Interviewer: The target is a Cupin 2 conserved barrel domain-containing protein from Acaryochloris: MANLLEIVQKLSGGTSTWASEWVDNFNGNQVEIRVMRGAIANWHTHTDTDEMFVVLSDSVAIDTQNGSFNLVQNDCLVVKAGTQNRARTESTATLMTLISPTP

The starting nanobody, numbered sequentially along its chain, is: QVQLVETGGGLVQPGGSLRLSCTASGFTFRDYELNWVRQAPGKGLEWLSGISGGGKPTSYADSVKGRFTISRDNAKNTLYLQMNSLQPDDTAVYFCARLKDLTGPAEIDAMAYWGQGTQVTVSS

Co-folded model of the target and the binder:
């Protein structure tokens, strides 16, 4: 069992623009908590798998090749396999992500 | 074990070109973004370029945009950096690097796996 707030508090104790911690695996997905502070991820594509974003606090933009989604607390977005995307925030954001790496 | 091995460094005259290679093993190469980073003598690490697992998109630091081209061959598990119009201030040890996670920022602190580096020296 994991407490997501405790993980967020642990990650928020640093000054890094990007910090993450593994929570669990679920049906082949890696479930992680991520804290972002003025961070812009590189554009990337998951060729064979979807990626799910759940915003726990503040806001994040998910840019895709087909447009951008501005997510606020409690918003959820699934980016389908093959879609180029990146997460970015000018402020602070706390996310839960589900990503399935190809074995 | 994740392994990254750079080759192709050497001595080149100003205005010359080199092509660096990075051979990868121990992970599913096509799933991960890969990056080139350099360290000039007496300087810190400088991120240069990144490329998504599928070969697109690519990104570049302003200092190398237009001169360097990143590419990858997923069938050979190999990352490349074509460096053109080299100048003395491009002298550095060049590293390939992979993020800890499948996604992340183009920042040195986000990179968890590094090669040993290959020396590039640009001088007359």

Designer: All the structures and binding changes here are computed predictions, not laboratory measurements.

Interviewer: The first candidate changes the binder's threonine 103 to serine. This CDR3 threonine rests against the target's His44. Does that cost any binding?

Designer: No cost; predicted binding holds, and the starting design stays as the parent. Serine still meets His44, as the binder's Leu102 now does, and the backbones of Leu102 and Gly104 add hydrogen bonds to target Asn42. Threonine's methyl group seems dispensable.

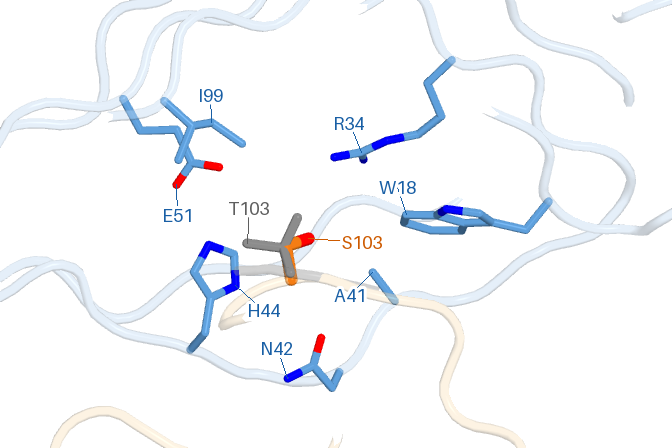
Threonine 103 to serine, with the old side chain gray, the new one orange, and target residues including Asn42 and His44 blue. These views use one predicted model apiece and draw its polar contacts as dashes; the text follows the consensus of the predictions, so the two can differ.

Interviewer: Also in CDR3, take proline 105 to aspartate. The proline lies against target Trp18. Does binding improve on the parent's?

Designer: No, predicted binding declines. This candidate cannot be placed reliably on the target, so its contacts are unknown. A charged carboxylate is probably a poor substitute for a nonpolar ring beside tryptophan.

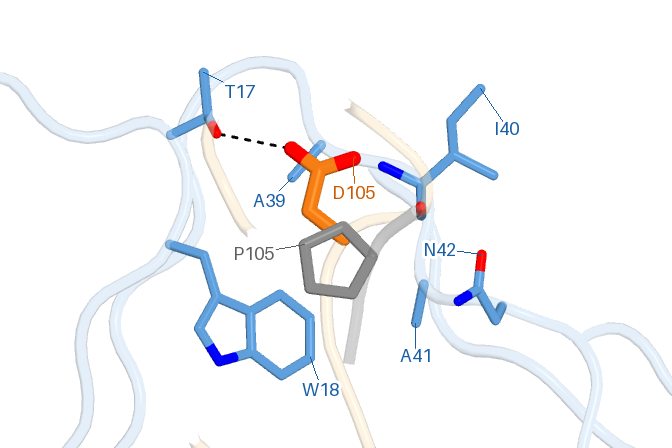
Proline 105 to aspartate, with target Thr17, Trp18 and Asn42.

Interviewer: In CDR1, Asp31 hydrogen-bonds to the backbone of the target's Thr102. Suppose I claim that aspartate 31 to asparagine makes a better binder. Do you agree?

Designer: I agree; it is predicted to bind better, and becomes the parent. Asn31 sits against target Thr45, makes a backbone-to-backbone hydrogen bond with it, and also bonds to Thr47. Elsewhere, binder Gly54 and Leu102 gain backbone hydrogen bonds to target Gln84 and Asn42 respectively, and Leu102 meets His44. The neutral amide, which can donate as well as accept hydrogen bonds, may suit this threonine-bearing loop better.

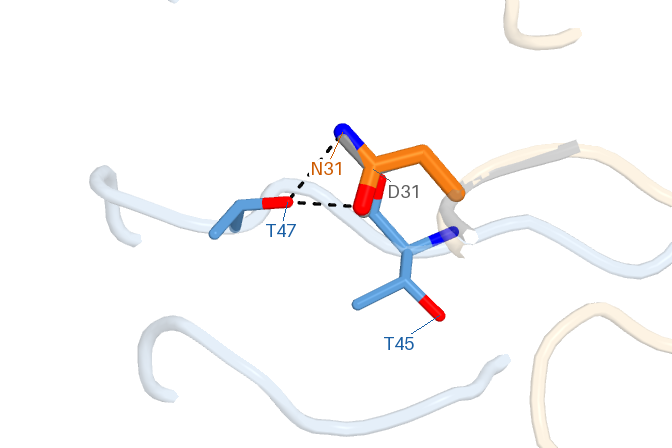
Aspartate 31 to asparagine, with the old binder laid onto the new pose beside target Thr45 and Thr47.

Interviewer: Pro57 in CDR2 leans on target Trp43. Would you anticipate weaker binding from proline 57 to valine?

Designer: Yes, far weaker binding is expected. There is no dependable pose to read contacts from. Valine is also nonpolar, so the proline's ring shape or its restraint on the backbone may be what matters.

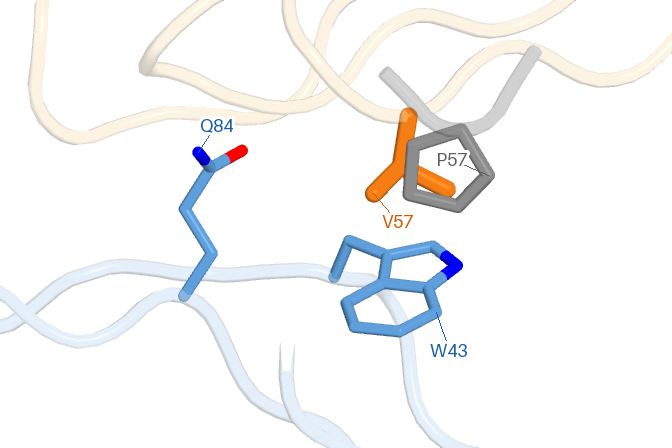
Proline 57 to valine, with target Trp43 and Gln84.

Interviewer: Thr28 in CDR1 only grazes the target's Thr47 and Pro103. Rate threonine 28 to tryptophan as positive, negative or null for affinity.

Designer: Most likely negative, with a large predicted loss. The candidate's placement is uncertain, so contacts cannot explain it. Perhaps this edge of the interface has no room for an indole.

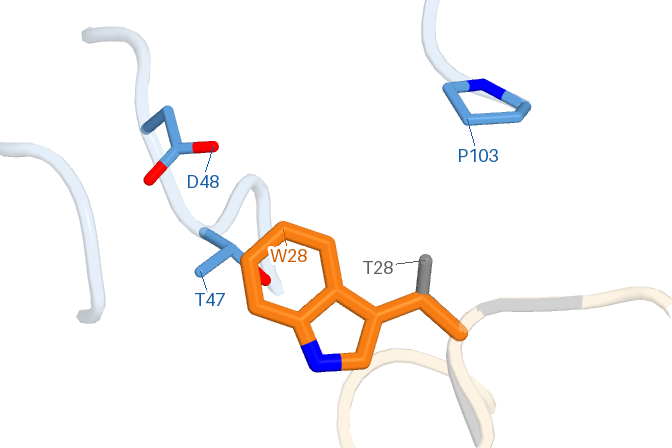
Threonine 28 to tryptophan, laid onto the parent's pose beside target Thr47, Asp48 and Pro103.

Interviewer: In the current parent, Thr103 hydrogen-bonds to target Asn42 and touches His44. Does threonine 103 to aspartate cost us anything?

Designer: No, it gains predicted binding, and the change is carried forward. Asp103 stays against His44 and forms a salt bridge with Arg34 on a target strand. The target's Glu51 puts another negative charge nearby, but the attraction to arginine appears to outweigh that repulsion.

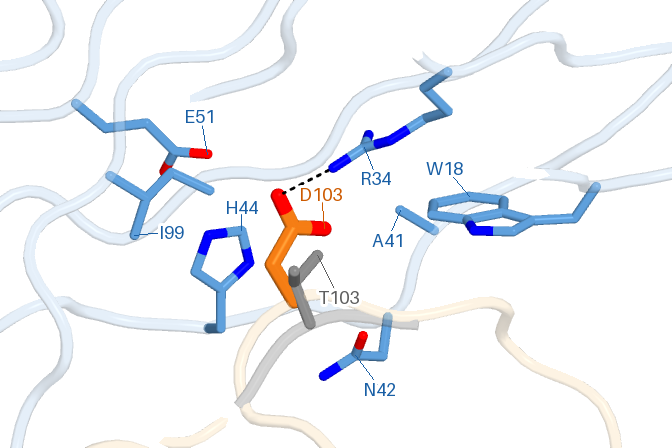
Threonine 103 to aspartate, with target Arg34, His44 and Glu51.

Interviewer: Back at the CDR2 contact with target Trp43, does proline 57 to tyrosine improve on this parent?

Designer: No, computed binding falls. Tyrosine keeps the Trp43 contact, reaches target Gln65 and hydrogen-bonds to the backbone of Thr64, but the binder's Lys56 loses its backbone bond to target Gln84. Together with the valine result, that suggests proline holds CDR2 in a useful shape.

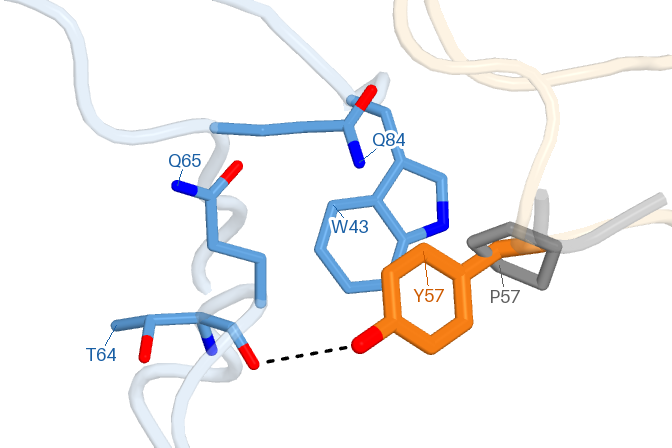
Proline 57 to tyrosine, with target Trp43, Thr64, Gln65 and Gln84.

Interviewer: Leu99 in CDR3 contacts target Asn42. My claim is that leucine 99 to phenylalanine binds better than the parent. Agree or disagree?

Designer: Agree; it is modelled to bind far better, and is the new parent. Phe99 still lies against Asn42, and the binder's Asp101 gains a backbone hydrogen bond to that same residue. The flat ring may support the asparagine's amide and settle the loop around it, though the contacts only partly explain so large a gain.

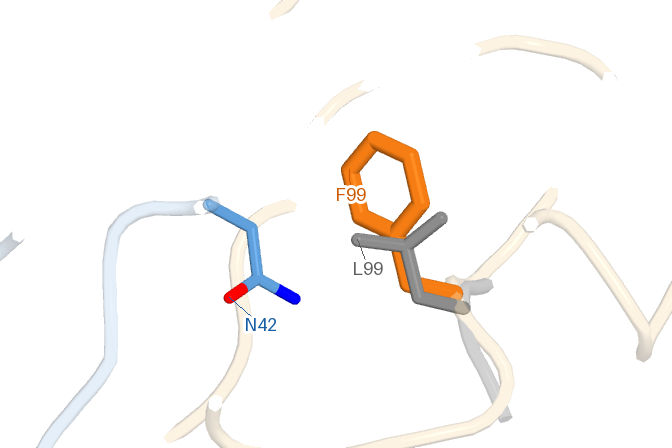
Leucine 99 to phenylalanine, with target Asn42.

Interviewer: Would you expect proline 105 to tyrosine, at the binder's contact with target Trp18, to bind less well?

Designer: Yes, much weaker binding is expected. Tyrosine touches both Trp18 and Thr17, and binder Ala106 meets target Ala41, but binder Glu107 loses its hydrogen bond to Thr17. The added contact apparently cannot make up for that bond and proline's rigidity.

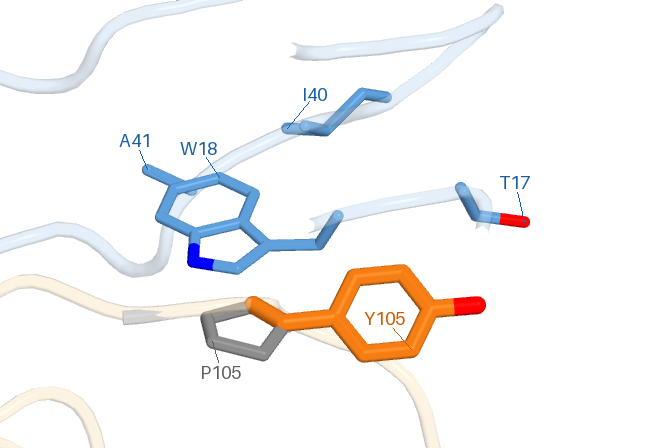
Proline 105 to tyrosine, with target Thr17, Trp18 and Ala41.

Interviewer: Lys56 in CDR2 hydrogen-bonds through its backbone to target Gln84. Is lysine 56 to glutamine positive, negative or null?

Designer: Null, most likely: predicted affinity is about the same, and the parent keeps lysine. Glutamine makes the same backbone bond, which presumably depends little on the side chain.

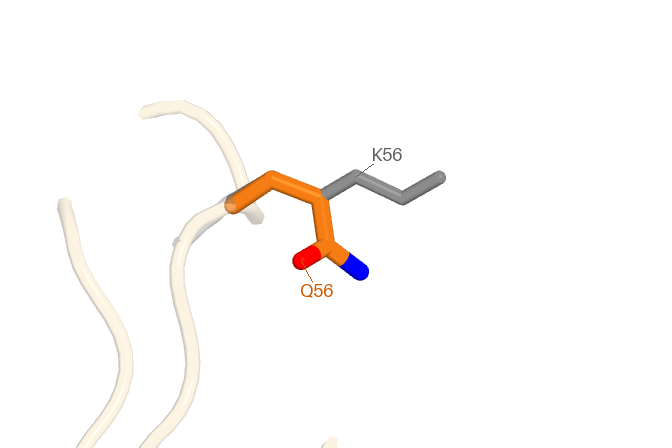
Lysine 56 to glutamine, with no target residue close enough to be drawn.

Interviewer: What about proline 105 to phenylalanine, again where CDR3 meets target Trp18? Is there a cost?

Designer: Yes, predicted binding drops. The ring contacts target Thr17, Trp18 and Ala39, and binder Ala106 again meets target Ala41. Binder Glu107 loses its bond to Thr17 here too, so that loss does not require tyrosine's hydroxyl.

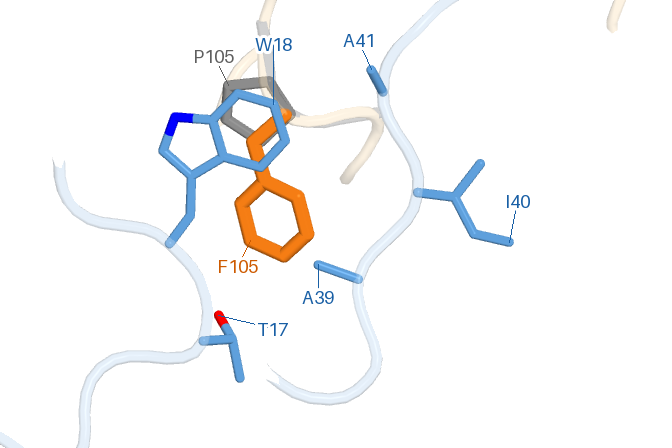
Proline 105 to phenylalanine, with target Thr17, Trp18 and Ala39.

Interviewer: Ser52 in CDR2 touches target Trp43 and hydrogen-bonds to Gln84. Compared with the parent, does serine 52 to tyrosine improve binding?

Designer: No, modelled binding declines sharply. Tyrosine touches both residues but lacks the hydrogen bond. In CDR1, Asn31 no longer rests on target Thr45, while Glu33 loses its packing against target Asn42 and its backbone pairing with Trp43. The bulky ring probably pries the neighbouring loop away.

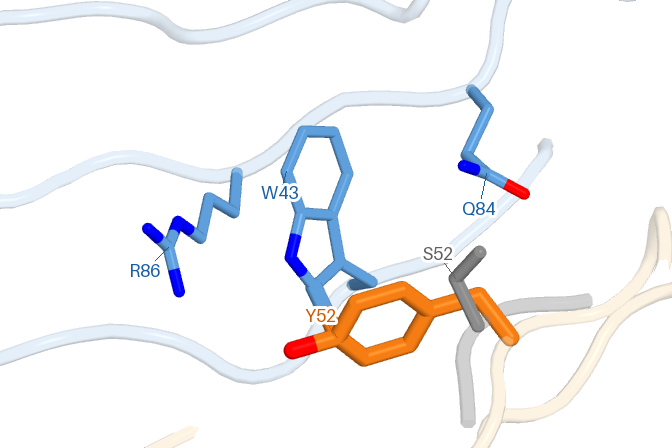
Serine 52 to tyrosine, with target Trp43, Gln84 and Arg86.

Interviewer: The binder's Asp103 pairs with target Arg34, touches His44 and Ile99, and sits near Glu51. Say I claim that reverting aspartate 103 to threonine now gives a better binder.

Designer: I disagree; it is predicted to bind worse, so aspartate stays. Threonine keeps the packing and hydrogen-bonds to target His44 and His46, but gives up the salt bridge. That supports the idea that the charge pair is worth having despite Glu51.

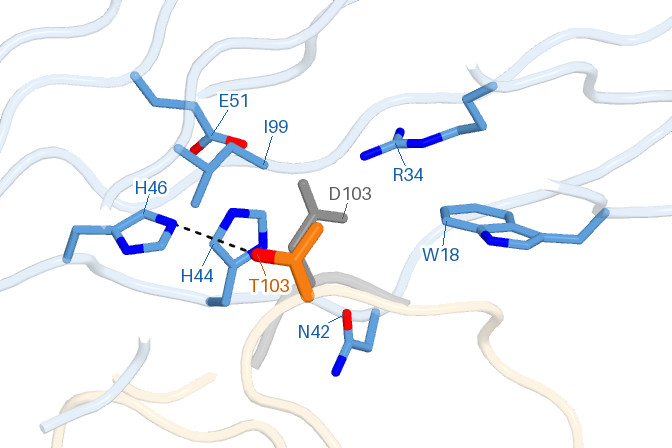
Aspartate 103 to threonine, with target Arg34, His44, His46 and Glu51.

Interviewer: Proline 105 to methionine puts a flexible chain where the binder's ring meets target Trp18. Would you anticipate weaker binding?

Designer: Yes, weaker binding is predicted. Methionine retains the Trp18 contact, yet binder Glu107 again lets go of target Thr17. Charged, aromatic and flexible replacements all fall short, which points to proline's compact shape and constrained backbone.

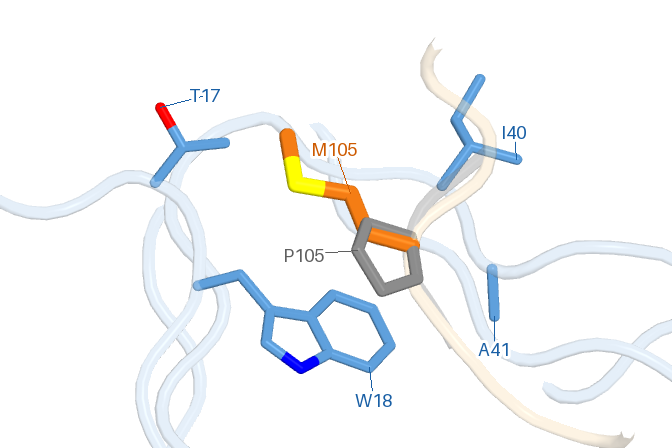
Proline 105 to methionine, with target Thr17 and Trp18.

Interviewer: How do you rate serine 52 to tryptophan, where the binder touches target Trp43 and bonds to Gln84: positive, negative or null?

Designer: Most likely negative, and strongly so in the prediction. The indole contacts both residues without the hydrogen bond, and binder Glu33 loses its packing and backbone pairing with Trp43. As with tyrosine, the space seems too tight.

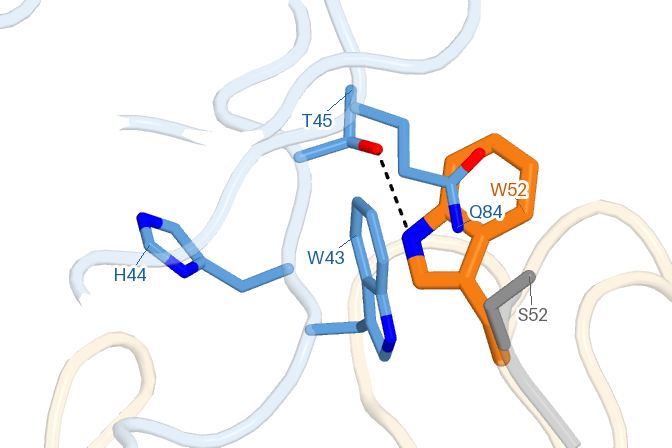
Serine 52 to tryptophan, with target Trp43, Thr45 and Gln84.

Interviewer: Leu102 in CDR3 lies against target His44 and His46, and its backbone bonds to Asn42. Does leucine 102 to asparagine cost any binding?

Designer: Yes, predicted binding weakens. Asparagine keeps His44 and hydrogen-bonds to the backbone of target Thr45, but the His46 contact and the Asn42 bond are gone. Leucine's nonpolar branch probably covers the histidine rings better.

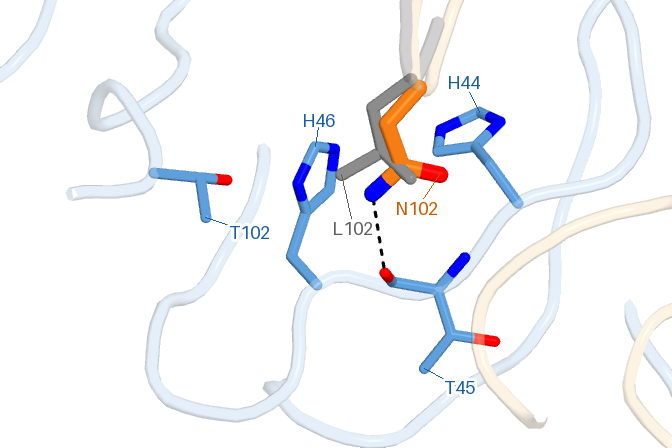
Leucine 102 to asparagine, with target His44, Thr45 and His46.

Interviewer: Which design comes out best overall?

Designer: The one combining aspartate 31 to asparagine, threonine 103 to aspartate and leucine 99 to phenylalanine. It has a confidently modelled interface and is predicted to bind far better than the start: QVQLVETGGGLVQPGGSLRLSCTASGFTFRNYELNWVRQAPGKGLEWLSGISGGGKPTSYADSVKGRFTISRDNAKNTLYLQMNSLQPDDTAVYFCARFKDLDGPAEIDAMAYWGQGTQVTVSS

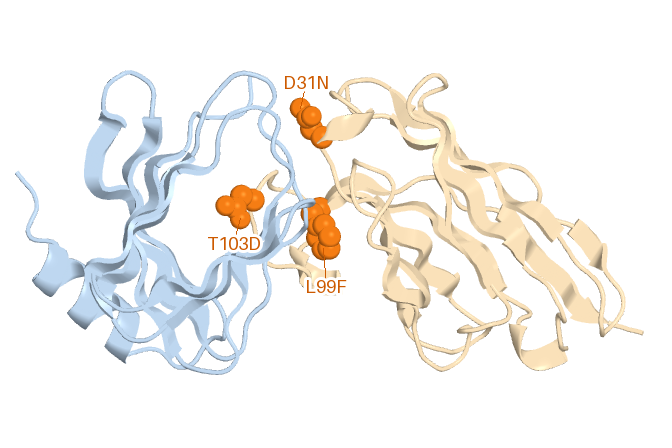
The final complex, with the target pale blue, the binder pale orange, and side chains that differ from the start as orange spheres.

Interviewer: So what does this target want from a binder?

Designer: The predictions favor a close fit along the target's loop from Ile40 to Thr47, with backbone hydrogen bonds to Asn42, Trp43 and Thr45. On the binder, they favor a neutral amide at 31, an aromatic ring at 99 against target Asn42, a nonpolar side chain at 102 against the histidines, and a negative charge at 103 facing target Arg34.

They also favor keeping the binder's prolines at 57 and 105, each against a target tryptophan, and a small hydrogen-bonding residue at 52 beside target Gln84. Binder position 56 accepts lysine or glutamine. They disfavor bulky aromatics at binder positions 28 and 52, and changes that add local contact while disturbing the hydrogen bonds made by the binder's Glu33, Lys56 or Glu107.